# Changing a minibinder against mycothiol acetyltransferase

The target is a bacterial mycothiol acetyltransferase.

Target sequence: MDIQIRCGQKADLQAIKSLTIACFEGVSLEQDVERSLGVLNGRDWRWRKMRHIDDDVAAHAEGLFVAVCDTTLVGYVSTRIDAEAGKGRIVNLAVDPQHQGAGLGRRLIEFALDYFRAAGLSYAVIETMAQNPIGQHLYPACGFQEVARQVHYAQRLD

Starting binder sequence: MKLTKEDIKEAREIIEKIKSGEIPKEKALKILEAGEKLKDYNNKALIFHVVIRKAMVERGYLKPKQ

Predicted complex (target, then binder):
């Protein structure tokens, strides 16, 4: 079965959010914050992570791309562009676990890089959690190099 | 499927000509229409469609999608 890449549409958003929660289990900052501080403001980490997709659409809807196999969404990549800075950012990337190891993640990253190049951008960035072993192998294989690390701190205010 | 250096140069040139007005609205619309049926079958056609449409919106030739 062939996998096709196309622009994401509003009708895709629930499938994108479902795939995101499935793929980010154990490697989401929102989940780590909840593990440390408990459920915050009555909303769990899944609700919080799914809202990142809404933010991506609000920021750059035309840079949301989905991979479909027949009618089933099997992956996506969301992007942001800062044309003045020449910067393309891959914000979120997820691939259906049944299609992991088949090169779909690399296809989506390379598609996004070609999109950034065609859009006139000068460089691309991506961030991943240090405990995410998929990102640590995939991004260097796509030509990224590690340039920085950061630490995330949080506290309750109640 | 990666875009060649020639593909990228072509895309960037079309974008700049749309932004500058060297490619007028009617010609830009024909370019966009020509790629429309191919974008679902060809990654190059999809990328060109997206970046050309974006340039047309920035120029004021098209309204943003809702």
């Amino acid at each position: 079965m062939d996998i096709q890449i196309r622009c994401g549409q509003k009708a895709d958003l629930q499938a994108i959010k479902s795939l995101t929660i499935a793929c980010f289990e154990g490697v989401s900052l929102e989940q780590d914050v909840e593990r440390s501080l408990g459920v915050l403001n009555g909303r769990d980490w899944r609700w919080r992570k799914m809202r990142h997709i809404d933010d991506d659409v609000a920021a750059h809807a035309e840079g949301l791309f989905v991979a479909v196999c027949d009618t089933t969404l099997v992956g996506y990549v969301s992007t942001r562009i800062d044309a003045e800075a020449g910067k393309g950012r891959i914000v979120n990337l997820a691939v259906d676990p049944q299609h992991q190891g088949a090169g779909l993640g690399r296809r989506l990253i390379e598609f996004a890089l070609d999109y950034f190049r065609a859009a006139g951008l000068s460089y691309a960035v991506i961030e991943t959690m240090a405990q995410n072993p998929i990102g640590q192998h995939l991004y260097p294989a796509c030509g990224f190099q590690e340039v920085a690390r950061q630490v995330h701190y949080a506290q309750r205010l109640d | 499927m990666k875009l060649t250096k020639e593909d990228i140069k072509e895309a960037r040139e079309i974008i700049e000509k749309i932004k500058s007005g060297e490619i007028p609205k009617e010609k830009a619309l024909k370019i966009l229409e020509a790629g429309e049926k191919l974008k679902d079958y060809n990654n190059k056609a999809l990328i060109f469609h997206v970046v050309i449409r974006k340039a047309m919106v920035e120029r004021g030739y098209l309204k943003p999608k809702q």

Every structure and every shift in binding described here is a computer prediction, not a measurement.

## Step 1: L3D, Y41F and I47S

Problem: In the starting binder, the first parent, loop residue Leu3 rests against target Asp114 and shares a backbone hydrogen bond with it. Tyr41, also in a loop, grazes target Gln4, while Ile47 in helix 3 lies against target Phe111, Asp114 and Tyr115. What do L3D, Y41F and I47S do together?

Solution: They are expected to reduce affinity sharply, and the binder can no longer be placed reliably. Aspartate may repel Asp114, and serine may leave the aromatic rings uncovered, but the three effects cannot be separated.

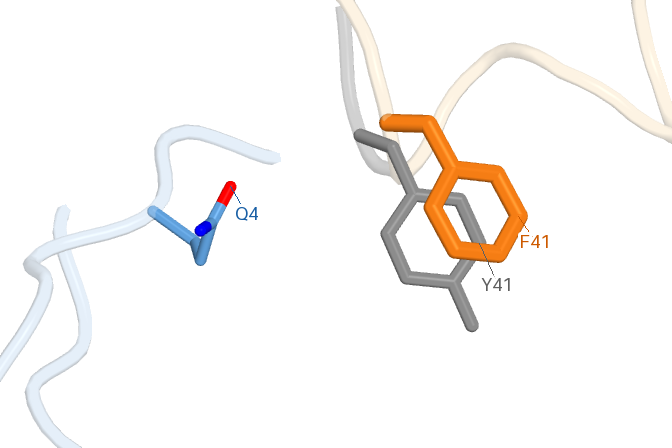
Y41F near target Gln4, overlaid on the parent's pose, with the old side chain gray, the new one orange and target residues blue. Each close-up shows one of several predicted models, with close polar atoms joined by dashes; only those that persist from model to model count as bonds in the text.

## Step 2: I15T

Problem: Binder Ile15, in helix 1, only brushes target Ala118 and Ala119. Does a smaller, polar threonine matter here?

Solution: The predicted effect is neutral, so the parent stays. Thr15 makes no lasting contact, and the isoleucine probably had little to lose.

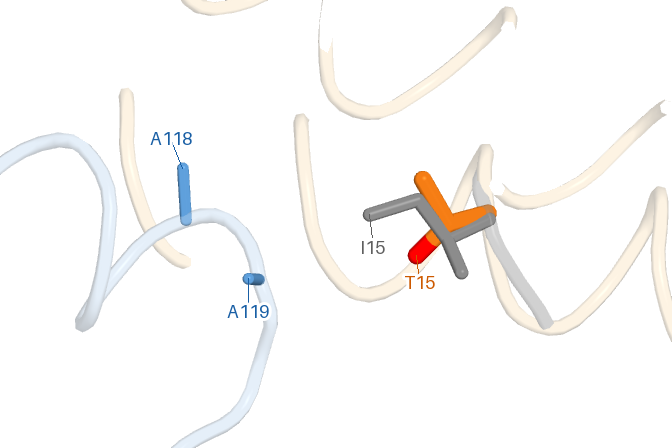
I15T with target Ala118 and Ala119.

## Step 3: K54R

Problem: Binder Lys54, in helix 3, just reaches target His60, Glu62 and Ile81. What happens with arginine, which carries the same charge?

Solution: K54R is expected to enhance affinity, and the variant becomes the parent. Arg54 forms a salt bridge with Glu62 and leans on Ile81. Its longer side chain seems to engage a patch that lysine only skims.

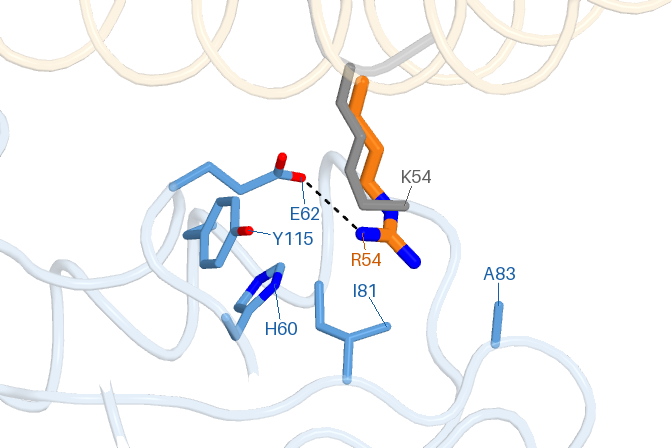
K54R among target His60, Glu62, Ile81, Ala83 and Tyr115.

## Step 4: L3Q, R12H and V51N

Problem: Binder Leu3 sits on target Asp114. Arg12, in helix 1, hydrogen-bonds to the backbone of target Arg117 and Leu121 and touches Gly120. Val51, in helix 3, covers target Tyr115, Ala118 and Ala119. How does the binder fare with L3Q, R12H and V51N?

Solution: It is expected to be a much weaker binder, with no dependable docked structure. Histidine may be too short for those hydrogen bonds, and asparagine too polar for that surface, though neither is tested alone.

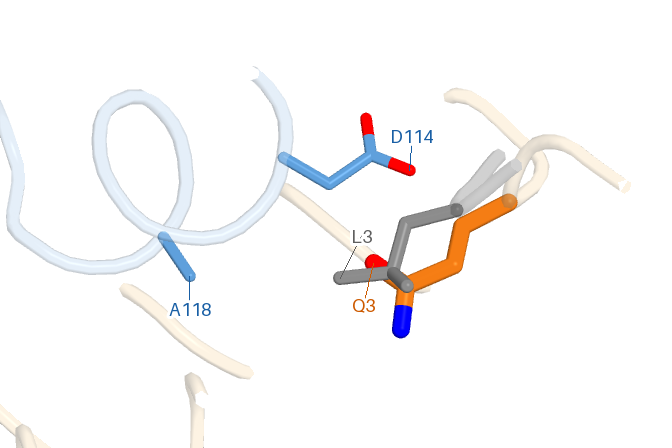
L3Q overlaid on the parent's pose, near target Asp114 and Ala118.

## Step 5: L3M, R12E and V50N

Problem: Binder Leu3 and Arg12 have the same partners as before, and Val50, in helix 3, nestles against target Glu62, Phe65 and Tyr115. What follows from L3M, R12E and V50N?

Solution: The predicted effect is strongly negative, and the binding arrangement becomes uncertain. Glutamate cannot donate hydrogen bonds to backbone carbonyls as arginine can, and asparagine brings an amide beside aromatic rings. Any of the three changes could contribute.

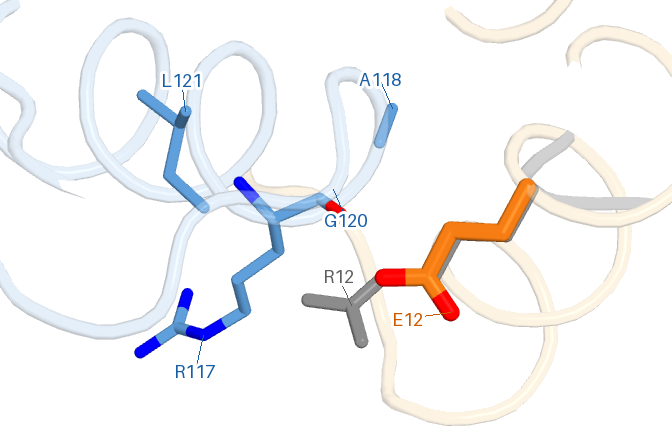
R12E overlaid on the parent's pose, near target Arg117, Ala118, Gly120 and Leu121.

## Step 6: K2R

Problem: Binder Lys2, in the opening loop, lies close to target Arg117, another positive charge. Does arginine help or hurt?

Solution: The variant is expected to be a stronger binder and takes over as parent. Arg2 lies against target Glu110 and Asp114 and forms salt bridges with them. Arg117 is still close, but pairing the broad guanidinium group with these acids apparently outweighs the repulsion.

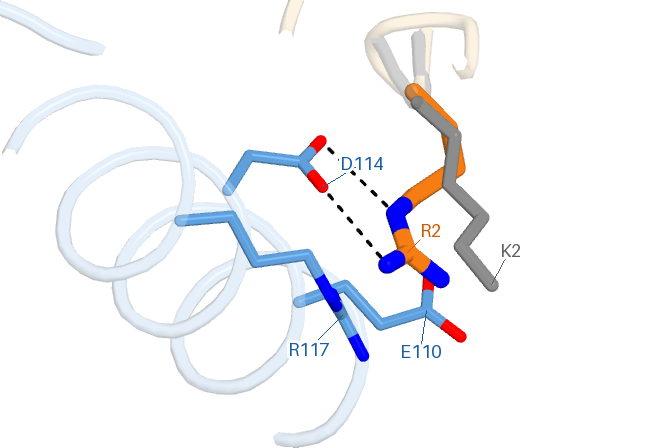
K2R with target Glu110, Asp114 and Arg117.

## Step 7: R2M, R12K and L46F

Problem: Binder Arg2 pairs with target Glu110 and Asp114, and Arg12 holds the target backbone at Arg117 and Leu121. Leu46, in helix 3, fits against target Ile5, Arg6 and Phe111. What do R2M, R12K and L46F bring?

Solution: A large drop in affinity is predicted, and no trustworthy complex emerges. Methionine cannot form salt bridges, lysine has less hydrogen-bonding reach, and phenylalanine may crowd the site. Which matters most is unresolved.

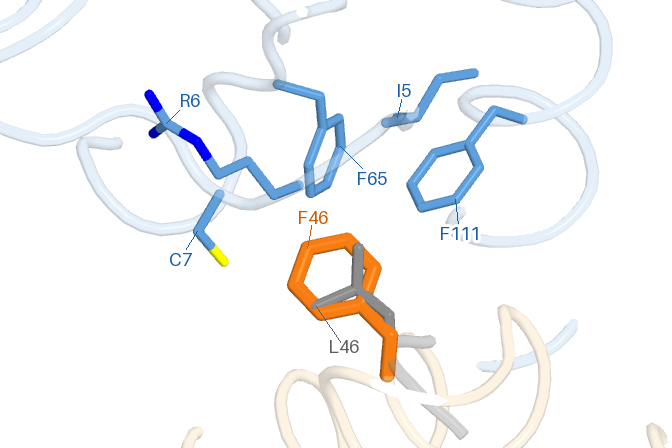
L46F with target Ile5, Arg6, Cys7, Phe65 and Phe111.

## Step 8: D40K

Problem: Binder Asp40, in a loop, shares a backbone hydrogen bond with target Gln4. What does reversing its charge do?

Solution: Affinity is expected to stay about level, and the parent is kept. Lys40 only grazes Gln4, which suggests that neither the hydrogen bond nor the negative charge is essential.

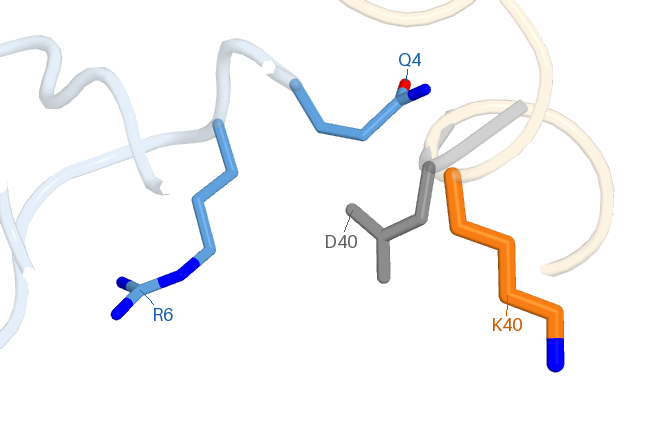
D40K near target Gln4 and Arg6.

## Step 9: N43W

Problem: Binder Asn43, in helix 3, touches target Phe111. How does a bulky tryptophan compare?

Solution: The predicted effect is negligible, and Asn43 stays. Trp43 spreads across target Ile5, Arg107, Glu110 and Phe111, so there is room for it. The contacts do not explain why the wider footprint earns nothing.

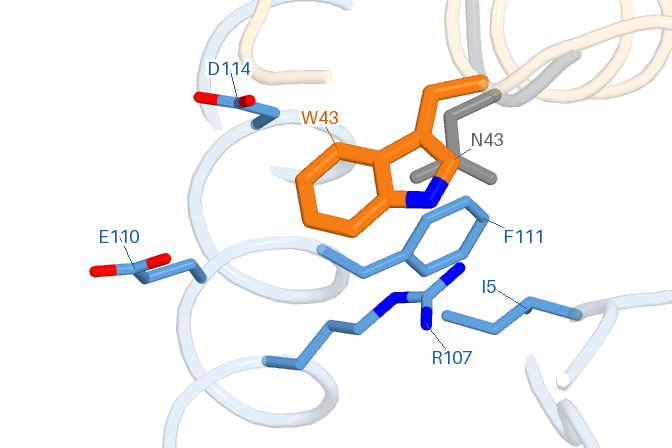
N43W with target Ile5, Arg107, Glu110, Phe111 and Asp114.

## Step 10: R2S, A11W and I47F

Problem: Binder Arg2 bridges to target Glu110 and Asp114, Ala11 in helix 1 meets target Ala118, and Ile47 lies on target Phe111, Asp114 and Tyr115. What is the result of R2S, A11W and I47F?

Solution: This combination is expected to reduce affinity greatly, leaving the binder's position in doubt. Serine gives up the charge, and large rings may not fit where smaller side chains sit snugly. No single change can be blamed.

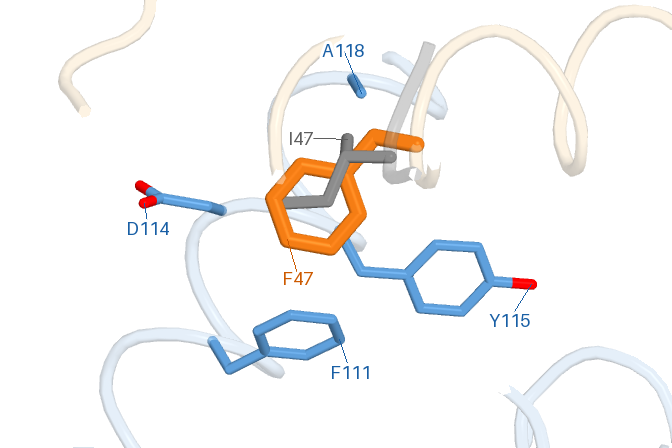
I47F with target Phe111, Asp114, Tyr115 and Ala118.

## Step 11: L46Y

Problem: Binder Leu46 fills the space beside target Ile5, Arg6 and Phe111. What if it alone changes, to tyrosine?

Solution: The variant is expected to be a far weaker binder and is set aside. Tyr46 reaches instead to target Cys7 and Phe65 and hydrogen-bonds to the backbone of Glu62.

Other contacts shift too. Binder Ile8 trades target Ala118 for Asp114, Arg12 settles against target Arg117, and Asn43 hydrogen-bonds to the backbone of target Ile5. Meanwhile, binder Leu3 and Asp40 lose their backbone hydrogen bonds. The likely reading is that tyrosine does not fit the leucine's site and nudges the whole binder out of place.

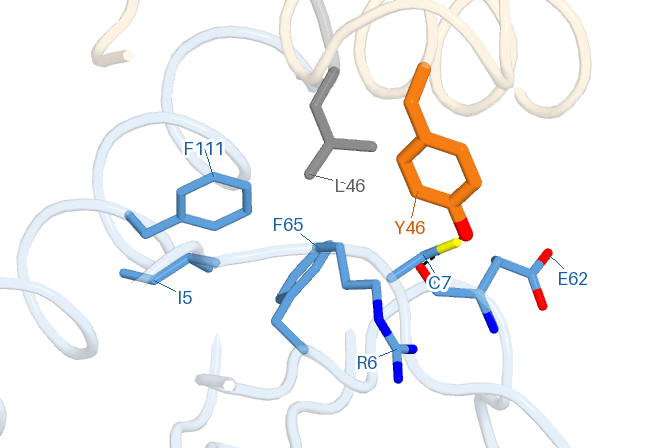
L46Y with target Ile5, Arg6, Cys7, Glu62, Phe65 and Phe111.

## Step 12: G35L, N42S and P64K

Problem: Binder Gly35 is in helix 2, Asn42 and Pro64 are in loops, and none touches the target consistently. Do G35L, N42S and P64K make a difference?

Solution: The predicted effect is positive, and all three pass into the new parent. The new residues also lack stable target contacts, and binder Arg54 even loses touch with target Ile81, so the contacts do not explain the gain. Leucine favors a helix more than glycine does and might steady the fold, but no change is isolated.

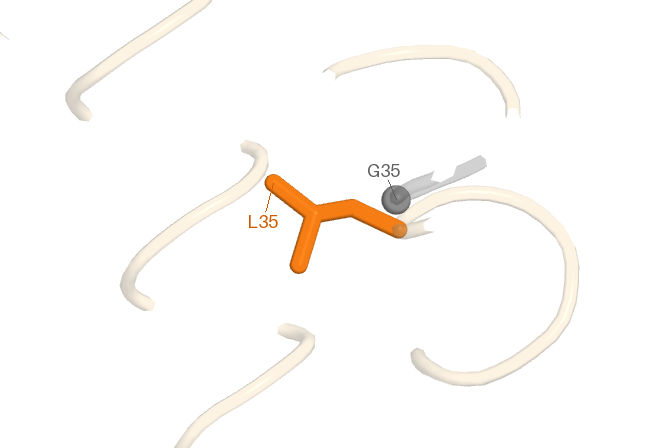
G35L, with no target residue near enough to draw.

## Step 13: L3V, I8M and L46K

Problem: Binder Leu3 rests on target Asp114, Ile8 in helix 1 on target Arg117 and Ala118, and Leu46 on target Ile5, Arg6 and Phe111. How do L3V, I8M and L46K compare with the parent?

Solution: They are expected to reduce affinity severely, and the prediction offers no reliable binding mode. Lysine puts a charge on a largely nonpolar patch near Arg6, a plausible cause, although the other two changes may share responsibility.

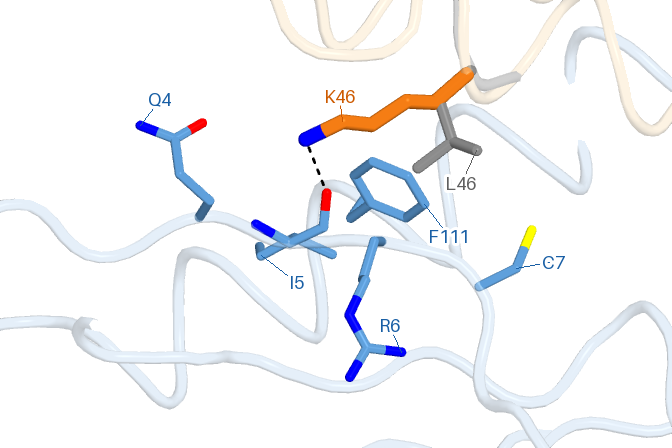
L46K with target Gln4, Ile5, Arg6, Cys7 and Phe111.

## Step 14: R54L

Problem: Binder Arg54 forms a salt bridge with target Glu62. What happens when uncharged leucine takes its place?

Solution: The variant is expected to bind about as well as the parent, which keeps Arg54. Leu54 lies against target His60, Glu62 and Tyr115. Close packing seems able to stand in for the salt bridge.

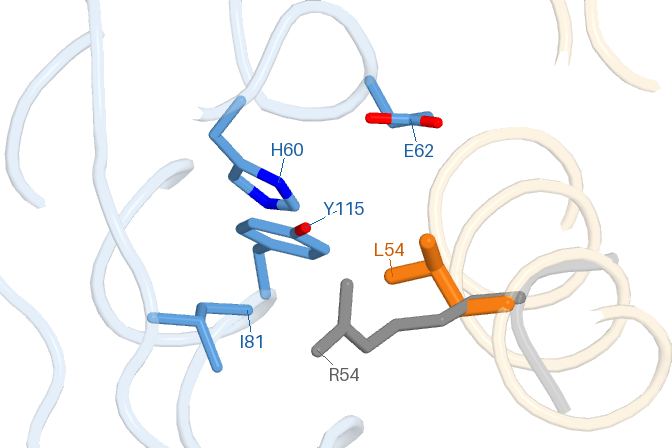
R54L with target His60, Glu62, Ile81 and Tyr115.

## Step 15: I8Y

Problem: Binder Ile8 leans on target Arg117 and Ala118. What does tyrosine, with its ring and hydroxyl, do here?

Solution: The predicted effect is negative, so Ile8 remains. Tyr8 hydrogen-bonds to target Asp114 and lies against it and Arg117. However, its contact with Ala118 is gone, and binder Arg12 loses its hydrogen bond to target Leu121. The ring probably disturbs the seating of helix 1 more than its new bond repays.

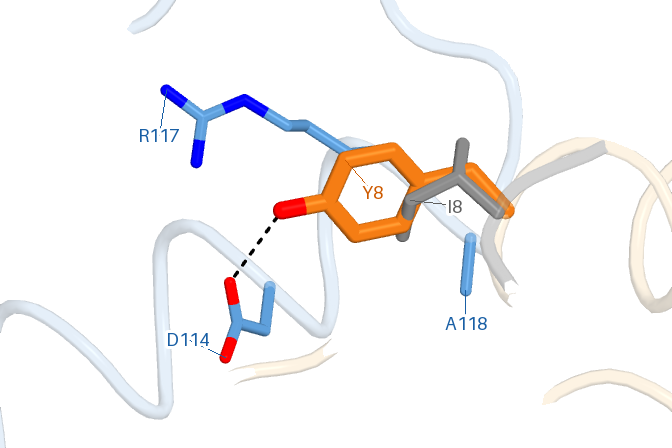
I8Y with target Asp114, Arg117 and Ala118.

## Step 16: M1L

Problem: Binder Met1, at the tip of the opening loop, makes glancing contact with target Asp114. Does leucine change anything?

Solution: Predicted affinity is essentially unchanged, and Met1 is retained. Leu1 has no consistent target partner, so this chain end probably contributes little.

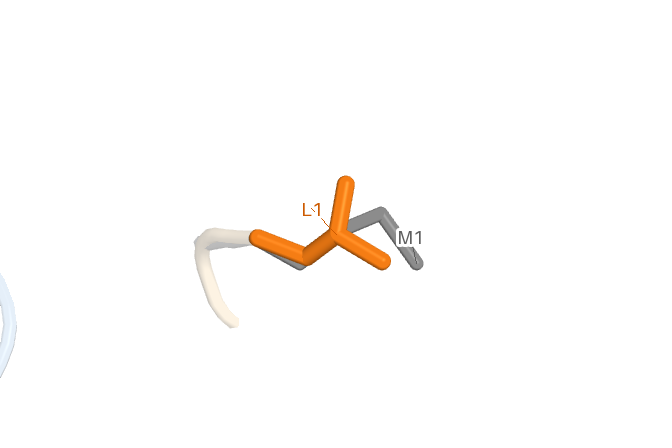
M1L, with no target residue near enough to draw.

## The resulting design

The best design is the parent from step 12, carrying K2R, G35L, N42S, K54R and P64K. It is expected to be a much stronger binder than the starting design, and its interface is predicted with confidence.

Final binder sequence: MRLTKEDIKEAREIIEKIKSGEIPKEKALKILEALEKLKDYSNKALIFHVVIRRAMVERGYLKKKQ

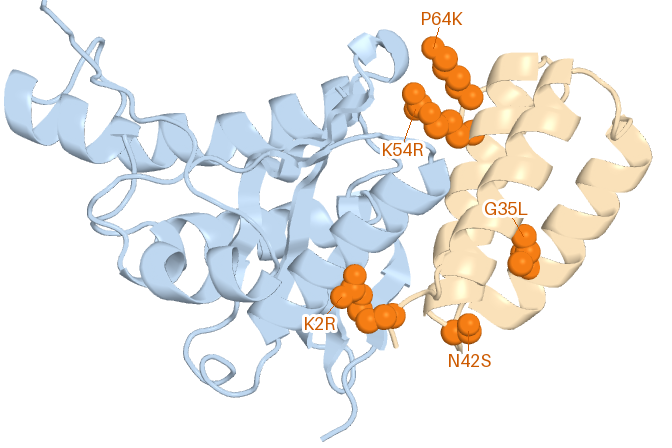
The whole final complex, with the target pale blue, the binder pale orange and side chains that differ from the start as orange spheres.

## What this target wants

The predictions favor an aliphatic core on binder helix 3. Leu46, Ile47, Val50 and Val51 cover target Ile5, Phe65, Phe111, Tyr115, Ala118 and Ala119. On helix 1, Ile8 and a small Ala11 meet target Ala118, while Arg12 hydrogen-bonds to the target backbone at Arg117 and Leu121. Binder Leu3 rests on target Asp114.

At the edges, they favor arginine over lysine at binder position 2, facing target Glu110 and Asp114, and at position 54, facing target Glu62, where leucine does about as well. Binder positions 1, 15, 40 and 43 tolerate the changes tried.

They disfavor tyrosine at binder position 8 and especially at 46, despite the hydrogen bonds it adds. Polar, charged or bulky replacements elsewhere in the core, and the loss of Arg2 or Arg12, also look risky, though that evidence comes only from combined changes.